Mutating a minibinder against an acyl carrier protein

The target, an acyl carrier protein from Betaproteobacteria: MMNAQDDIFDRVNKTLRSVIPKSSREAAIGLETDLQALGMDSLNFLEFLLALEDEFGLQLTDDVLRLKAVRTVSDALELVRCAEAGSST

The starting design, an 88-residue minibinder: SEEERKEIKEEAIDMGRAIKKLAKKIKKEEEEEEEKEKEKEKLKKLMRLLKRYVKENFEEFKELAKENPGDEELAAAVKLAEEFLKSN

In silico complex, binder last:
């Protein structure tokens, strides 16, 4: 049995760890982890968004780019879930 | 709120630094352009995304700069962002 929520979380988490500073890679990352707390600046954040597009084959809307729209890991998961659901229509 | 405005200010200034950083990287890659087509495409995607990010937040940054006329770094970031949006 494939647990789609666990797969998405693992892939988002892996993507996140590929762009954060090495000093933060051992940090505990959970649903409520604040992305800024991982030491990401604006450029790292945009790199993360690009990496999500590549990993999940999605296109980001401009709403995602507004300040505070994506603050936590949970926000990133919701973005992926919404984009995958909307793209099939 | 005052805390929200402080965070927006920090983000606007950080945006200005990101624009400069990326511009330097792109210039350097152009000088070594035969090395990796994949890297060039990645940088182009990042530039487009940065431009969308700047465009989406630009009006808030301008308003904040008007509210804080003595903040020279904020004013410079807004001016750089404006030039960046016009560059394409």
């Amino acid at each position: 049995m494939m647990n789609a929520q666990d797969d998405i979380f693992d892939r988002v988490n892996k993507t996140l760890r590929s762009v954060i500073p090495k000093s933060s890679r051992e940090a505990a990352i959970g649903l409520e982890t604040d992305l800024q707390a991982l030491g990401m600046d604006s450029l790292n954040f945009l790199e993360f968004l690009l990496a999500l597009e590549d990993e999940f084959g999605l296109q980001l809307t401009d709403d995602v780019l507004r300040l505070k729209a994506v603050r936590t890991v949970s926000d990133a998961l919701e973005l992926v879930r919404c984009a995958e659901a909307g793209s099939s229509t | 709120s005052e805390e929200e405005r402080k965070e927006i200010k920090e983000e606007a200034i950080d945006m200005g630094r990101a624009i400069k950083k990326l511009a330097k990287k792109i210039k350097k890659e152009e000088e070594e352009e035969e090395e990796k087509e994949k890297e060039k495409e990645k940088l182009k995607k990042l530039m487009r995304l940065l431009k969308r990010y700047v465009k989406e937040n630009f009006e808030e940054f301008k308003e904040l700069a008007k509210e804080n006329p003595g903040d020279e770094e904020l004013a410079a970031a807004v001016k750089l962002a404006e030039e960046f949006l016009k560059s394409n």

The site is a hydrophobic patch formed by target L43, L46, L50, L65 and L67. Around it lie the target's S42, acidic residues such as D41, E47, E53, D54 and D62, and basic R66 and K68. The binder's second helix covers the leucines, while its first helix reaches target S42, L67 and K68. All structures and outcomes here are computed, and none has been measured. Each trial is made from the incumbent, the best design so far, and compared with it.

Trial 1 changes K to L at position 45 and L to V at position 46, and ranks worse. In the incumbent, binder K45 rests on target L50, and binder L46 sits among target L43, L46, E47 and L50. Valine may be too short for that space, but the variant has no reliable pose and the two mutations cannot be separated.

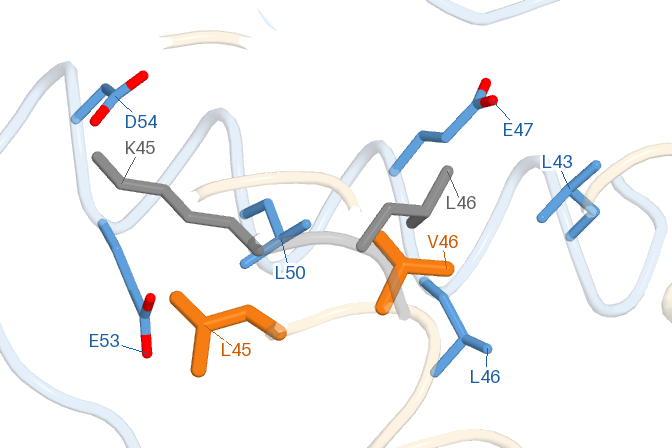
K to L at 45 and L to V at 46 near target L43, L46, E47 and L50, with old side chains gray, new ones orange and target residues blue. Dashes in these pictures mark polar contacts in a single prediction; the text goes by what most predictions agree on, which may be fewer bonds.

Trial 2, E to D at position 7 with N to T at position 57, comes out behind in the prediction. Binder E7 forms a salt bridge with target K68, and binder N57 hydrogen bonds to the backbone of target L65 and L67. Both replacements have less reach, which could cost either interaction, though the model cannot place the variant with confidence.

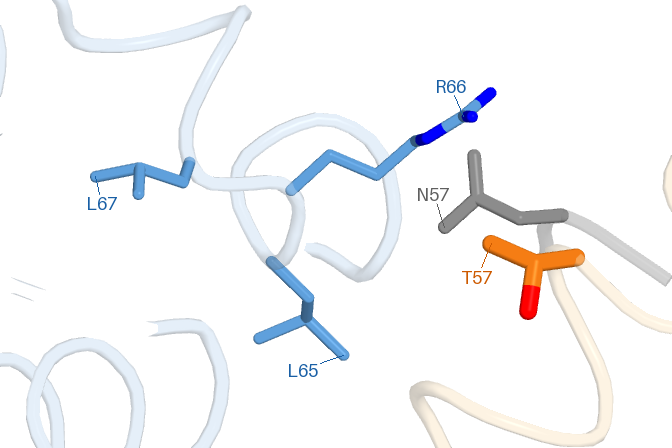
N to T at 57 beside target L65, R66 and L67.

Trial 3 pairs K to Y at position 45 with L to S at position 46, and is expected to be a weaker binder. No dependable pose emerges. A small, polar serine would leave the target leucines around binder position 46 poorly covered, although the tyrosine may also contribute.

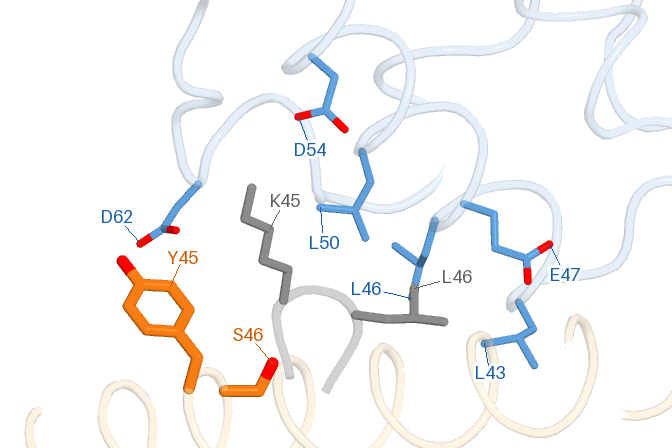
K to Y at 45 and L to S at 46, laid onto the earlier pose, near target L43, L46, E47 and L50.

Trial 4 makes E to A at position 11 and L to A at position 50, and ranks about level with the incumbent. Binder position 11 gives up its hydrogen bond to target S42 and its packing on target L67. Binder A50 only grazes target L46, where the leucine made proper contact, and binder Y53 loses target L67. Either these contacts matter little or the mutations offset each other.

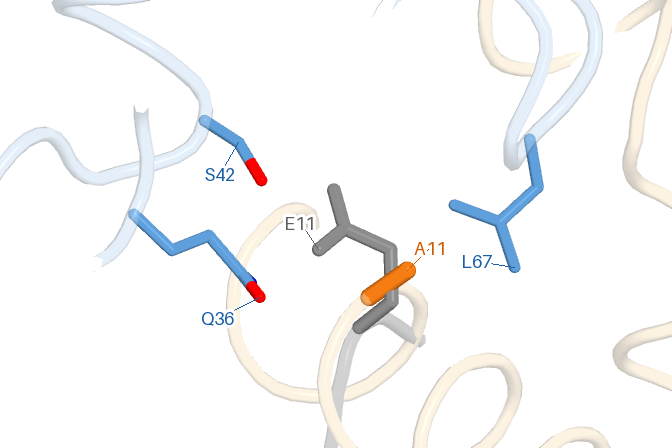
E to A at 11 with target Q36, S42 and L67.

Trial 5, L to H at position 46 alone, ranks worse. The leucine's fit against target L43, L46, E47 and L50 gives way to an uncertain pose. A flat, polar ring is probably a poor match for this largely hydrophobic surface.

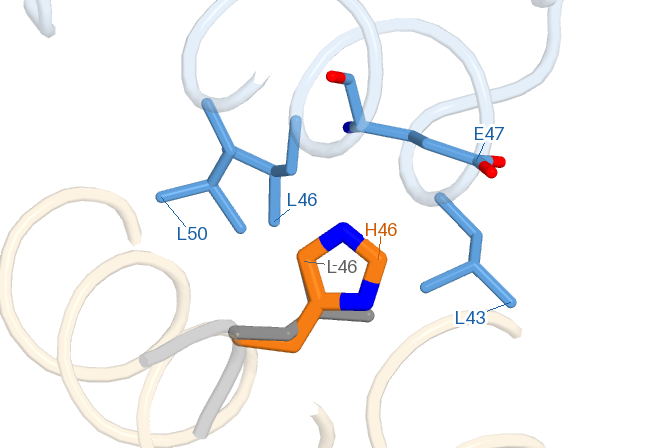
L to H at 46 among target L43, L46, E47 and L50.

With E to V at position 11 and L to P at position 46, trial 6 falls behind in the prediction. Valine cannot keep the hydrogen bond to target S42, and proline both removes the leucine's packing and tends to break a helix. The proline is the likelier cause, but there is no trustworthy pose to inspect.

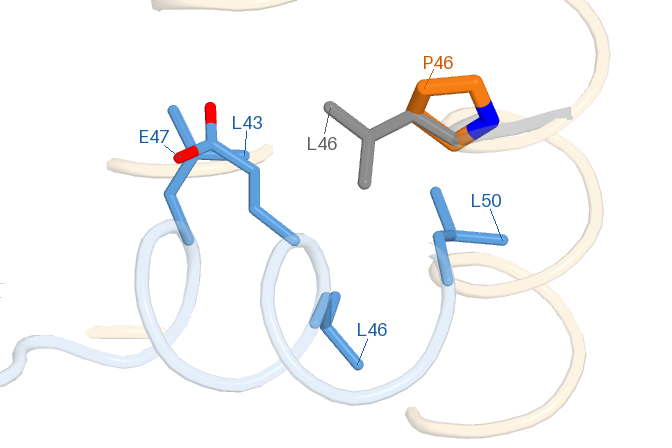
L to P at 46 among target L43, L46, E47 and L50.

Trial 7 changes K to D at position 38 and K to R at position 45, and is expected to be a much stronger binder. Binder R45 keeps the contact with target L50 and adds salt bridges to target E53 and D54, while position 38 makes no consistent contact before or after. Elsewhere, binder A18 and K21 settle onto target L43, binder E11 gains a hydrogen bond to target Q36, and binder E60 loses its salt bridge to target R66. Arginine suits an acidic rim, but neither mutation is tested alone. Both carry forward in the new incumbent.

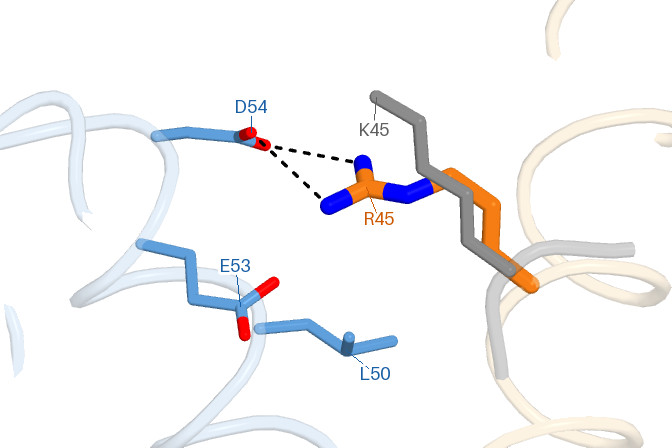
K to R at 45 with target L50, E53 and D54.

Trial 8, L to R at position 49 with E to D at position 56, ranks far worse. Binder L49 lies on target L46, L50 and L65, and binder E56 lies along target D62, L65 and R66. The variant's placement is unreliable. Putting a charge among the leucines is a plausible cause, though the shorter acid could also matter.

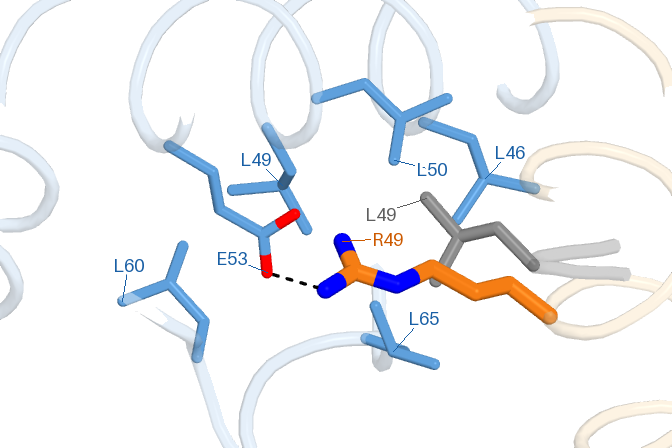
L to R at 49 near target L46, L50, E53 and L65.

Trial 9 changes F to M at position 58, and the prediction is essentially unchanged. Neither side chain holds a contact with the target, which fits a position outside the interface. The incumbent keeps F58.

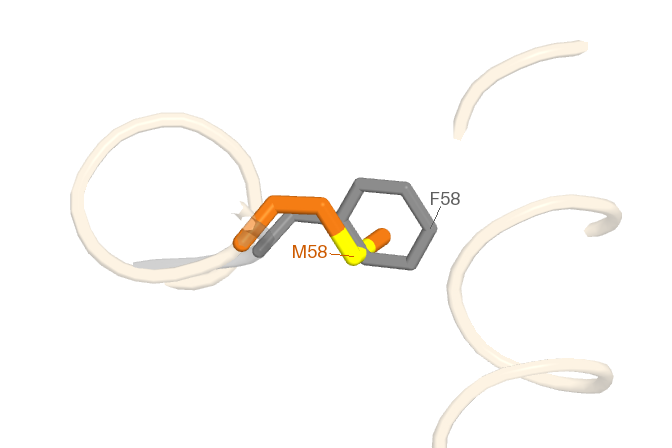
F to M at 58, with no target residue close enough to draw.

Trial 10, R to M at position 45, ranks about the same. Methionine still rests on target L50 but cannot form the salt bridges to target E53 and D54. This suggests that a long side chain covering the leucine is enough, and that those bridges alone do not explain the gain in trial 7. R45 stays.

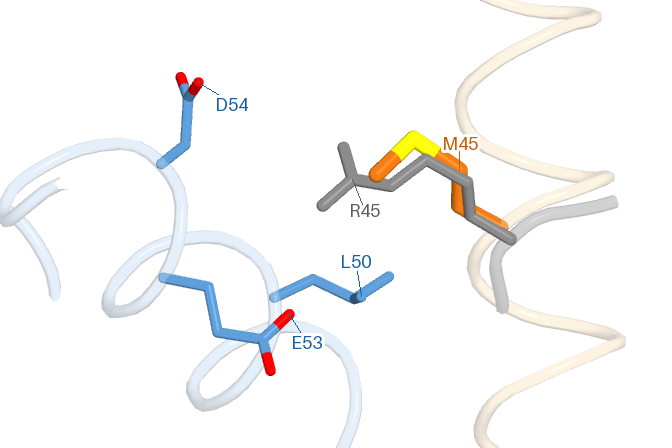
R to M at 45 with target L50, E53 and D54.

Trial 11 combines K to M at position 21 with N to H at position 57, and comes out far behind in the prediction. Binder K21 touches target L43 and pairs with target D41, a salt bridge that methionine cannot make. Histidine may also fail to reproduce the bonds from binder N57 to the backbone of target L65 and L67. With the pose unresolved, either could be responsible.

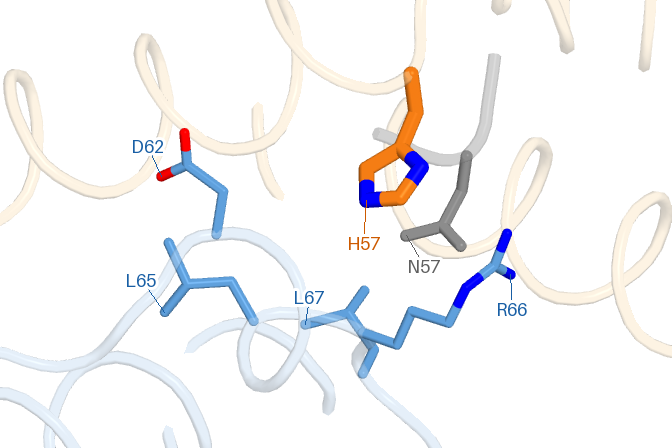
N to H at 57 near target D62, L65, R66 and L67.

Trial 12, R to H at position 52, is expected to be a weaker binder. The arginine forms a salt bridge with target D62 and a hydrogen bond to the backbone of target L60. Histidine touches and hydrogen bonds to D62 but loses both original interactions, so length and positive charge appear to count here.

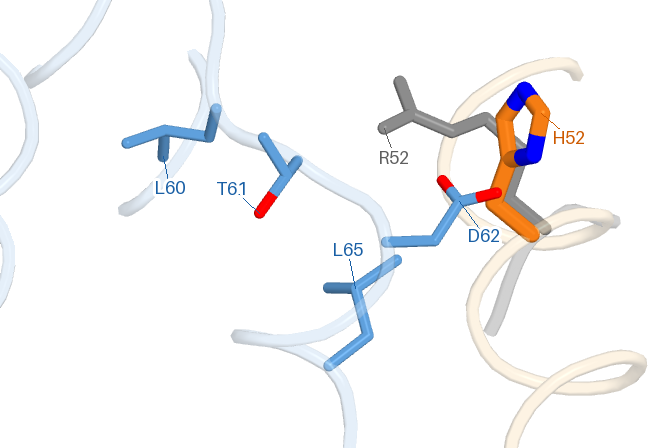
R to H at 52 with target L60, T61, D62 and L65.

Trial 13 makes L to I at position 22 and L to A at position 49, and ranks far worse, with no convincing pose. Binder L22 only brushes target L43, whereas binder L49 spans target L46, L50 and L65. A gap left by alanine is the more likely explanation, although it is not isolated.

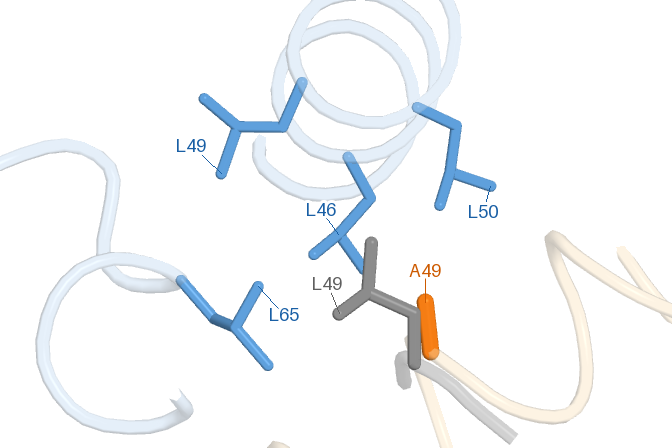
L to A at 49 near target L46, L50 and L65.

Trial 14, L to V at position 46 alone, lands far behind in the prediction, and the model no longer docks the binder reliably. Valine is hydrophobic, but shorter and less favorable in a helix. Filling the space against target L43, L46, E47 and L50 seems to take the right shape as well as the right chemistry.

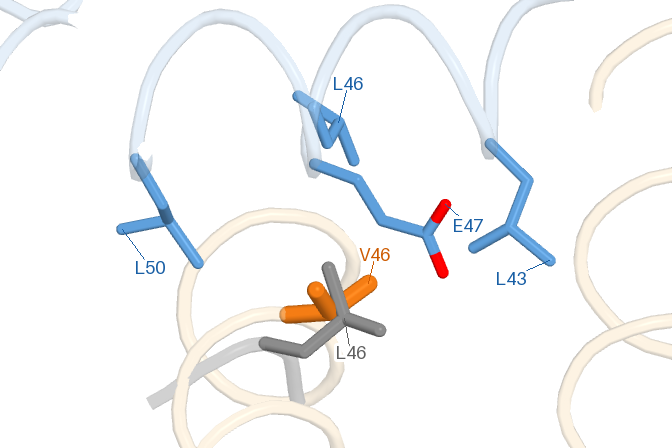
L to V at 46 among target L43, L46, E47 and L50.

Trial 15 pairs L to E at position 46 with E to V at position 60, and is expected to be a much weaker binder. Binder E46 still touches target L43, E47 and L50, but loses target L46 and brings its negative charge close to E47. Binder position 60 loses only a marginal contact with target L67, so repulsion and poorer packing at 46 probably dominate.

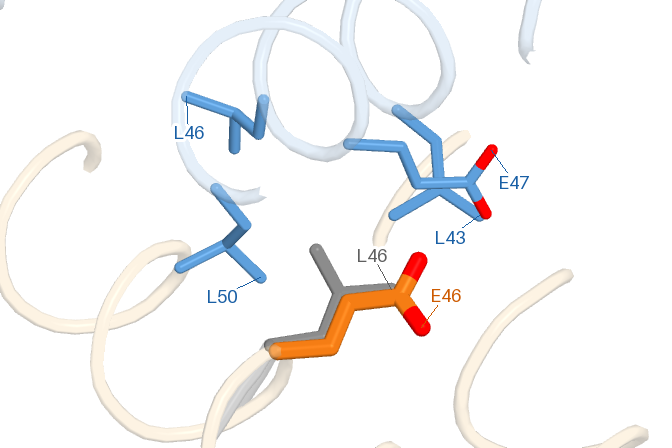
L to E at 46 among target L43, L46, E47 and L50.

Trial 16, E to P at position 2 with K to Y at position 42, comes out ahead in the prediction. Binder K42 has no lasting target contact, but Y42 lies against target L50 and hydrogen bonds to target E47. A ring tipped with a hydroxyl suits this border between hydrophobic and acidic surface. Position 2 stays out of the interface, so the tyrosine is the likelier source of the gain, though it is not tested alone. Both mutations join the incumbent.

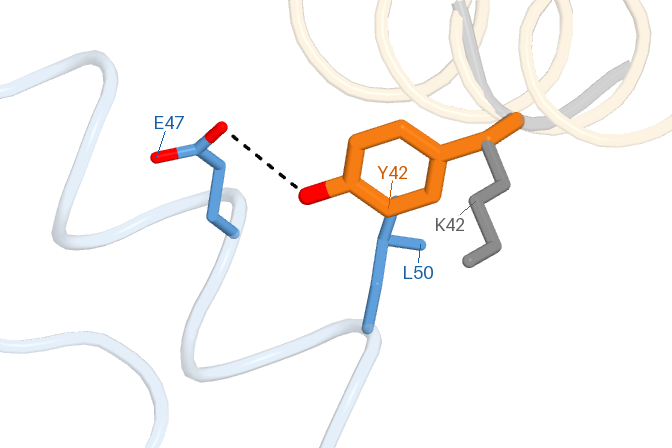
K to Y at 42 with target E47 and L50.

Trial 17 changes E to A at position 11, this time alone, and ranks better. Alanine drops the hydrogen bonds to target Q36 and S42 but keeps contact with target L67. Binder D14 now packs on target S42, while binder E7 stops packing on target K68. A small, uncharged residue may let the helix sit more comfortably. The level result in trial 4 could reflect its second mutation or its different background. A11 carries forward.

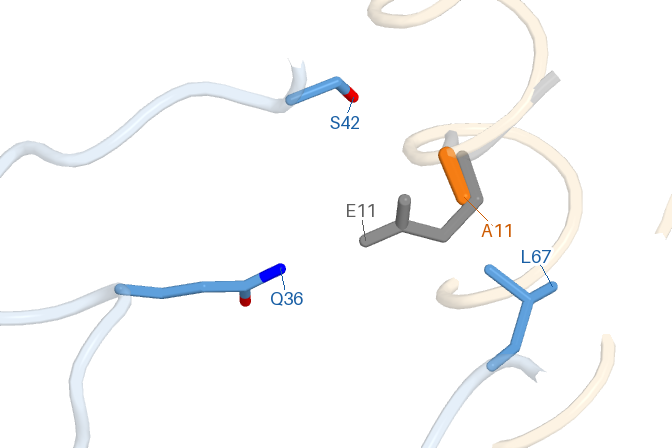
E to A at 11 with target Q36, S42 and L67.

Trial 18, D to S at position 14 with R to Y at position 45, is expected to be a weaker binder. Binder D14 hydrogen bonds to the side chain and backbone of target S42, whereas S14 only skims target L43 and E47. Binder Y45 leaves target L50, E53 and D54 for target F45, L49 and L67. Binder L46 and L49 also lose target L50, and binder E4 loses its salt bridge to target K68. The binder appears to have shifted on the site, and either mutation could be the cause.

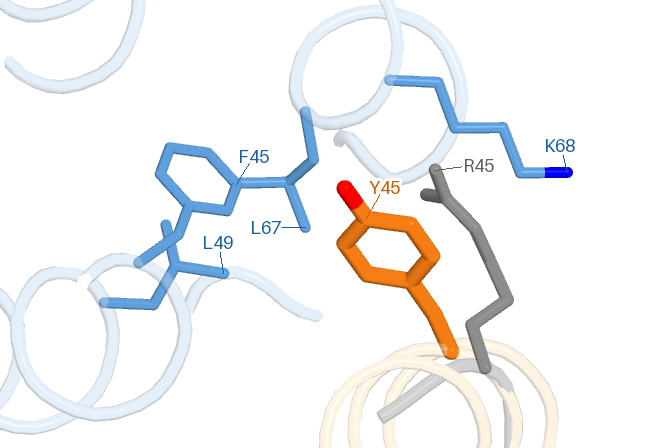
R to Y at 45, with the old binder laid onto the new pose, near target F45, L49, L67 and K68.

The best design overall comes from trial 17 and differs from the start by P2, A11, D38, Y42 and R45. It ranks far better than the starting design, and its interface is predicted with confidence.

Its sequence: SPEERKEIKEAAIDMGRAIKKLAKKIKKEEEEEEEKEDEKEYLKRLMRLLKRYVKENFEEFKELAKENPGDEELAAAVKLAEEFLKSN

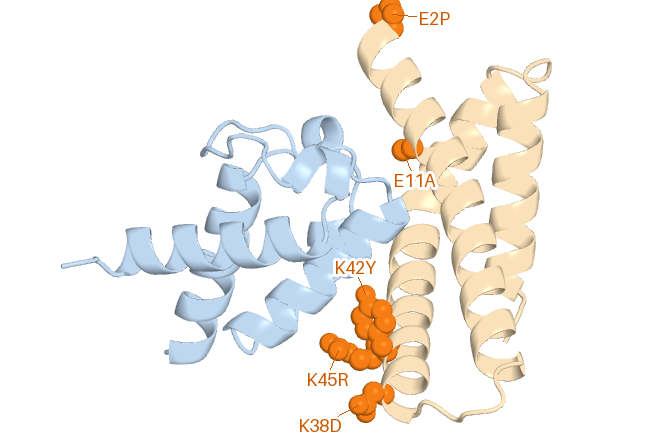
The final complex, with the target pale blue, the binder pale orange and the side chains that differ from the start as orange spheres.

Against this target, the predictions favor leucines at binder positions 46 and 49, covering target L43, L46, L50 and L65. The evidence is firmest at 46, where every variant ranks worse, while 49 is changed only alongside other mutations. At the edge of the patch they favor a long side chain at 45, arginine or methionine, and probably tyrosine at 42, both resting on target L50. They also favor arginine at 52, reaching target D62 and the L60 backbone, and a small alanine at 11 against target L67.

Binder D14 at target S42, K21 at target D41 and N57 at the backbone of target L65 and L67 look worth keeping, though none is tested alone. The changes to avoid, by these predictions, are shorter, polar, charged or helix-breaking residues over the leucine patch, including an acid next to target E47.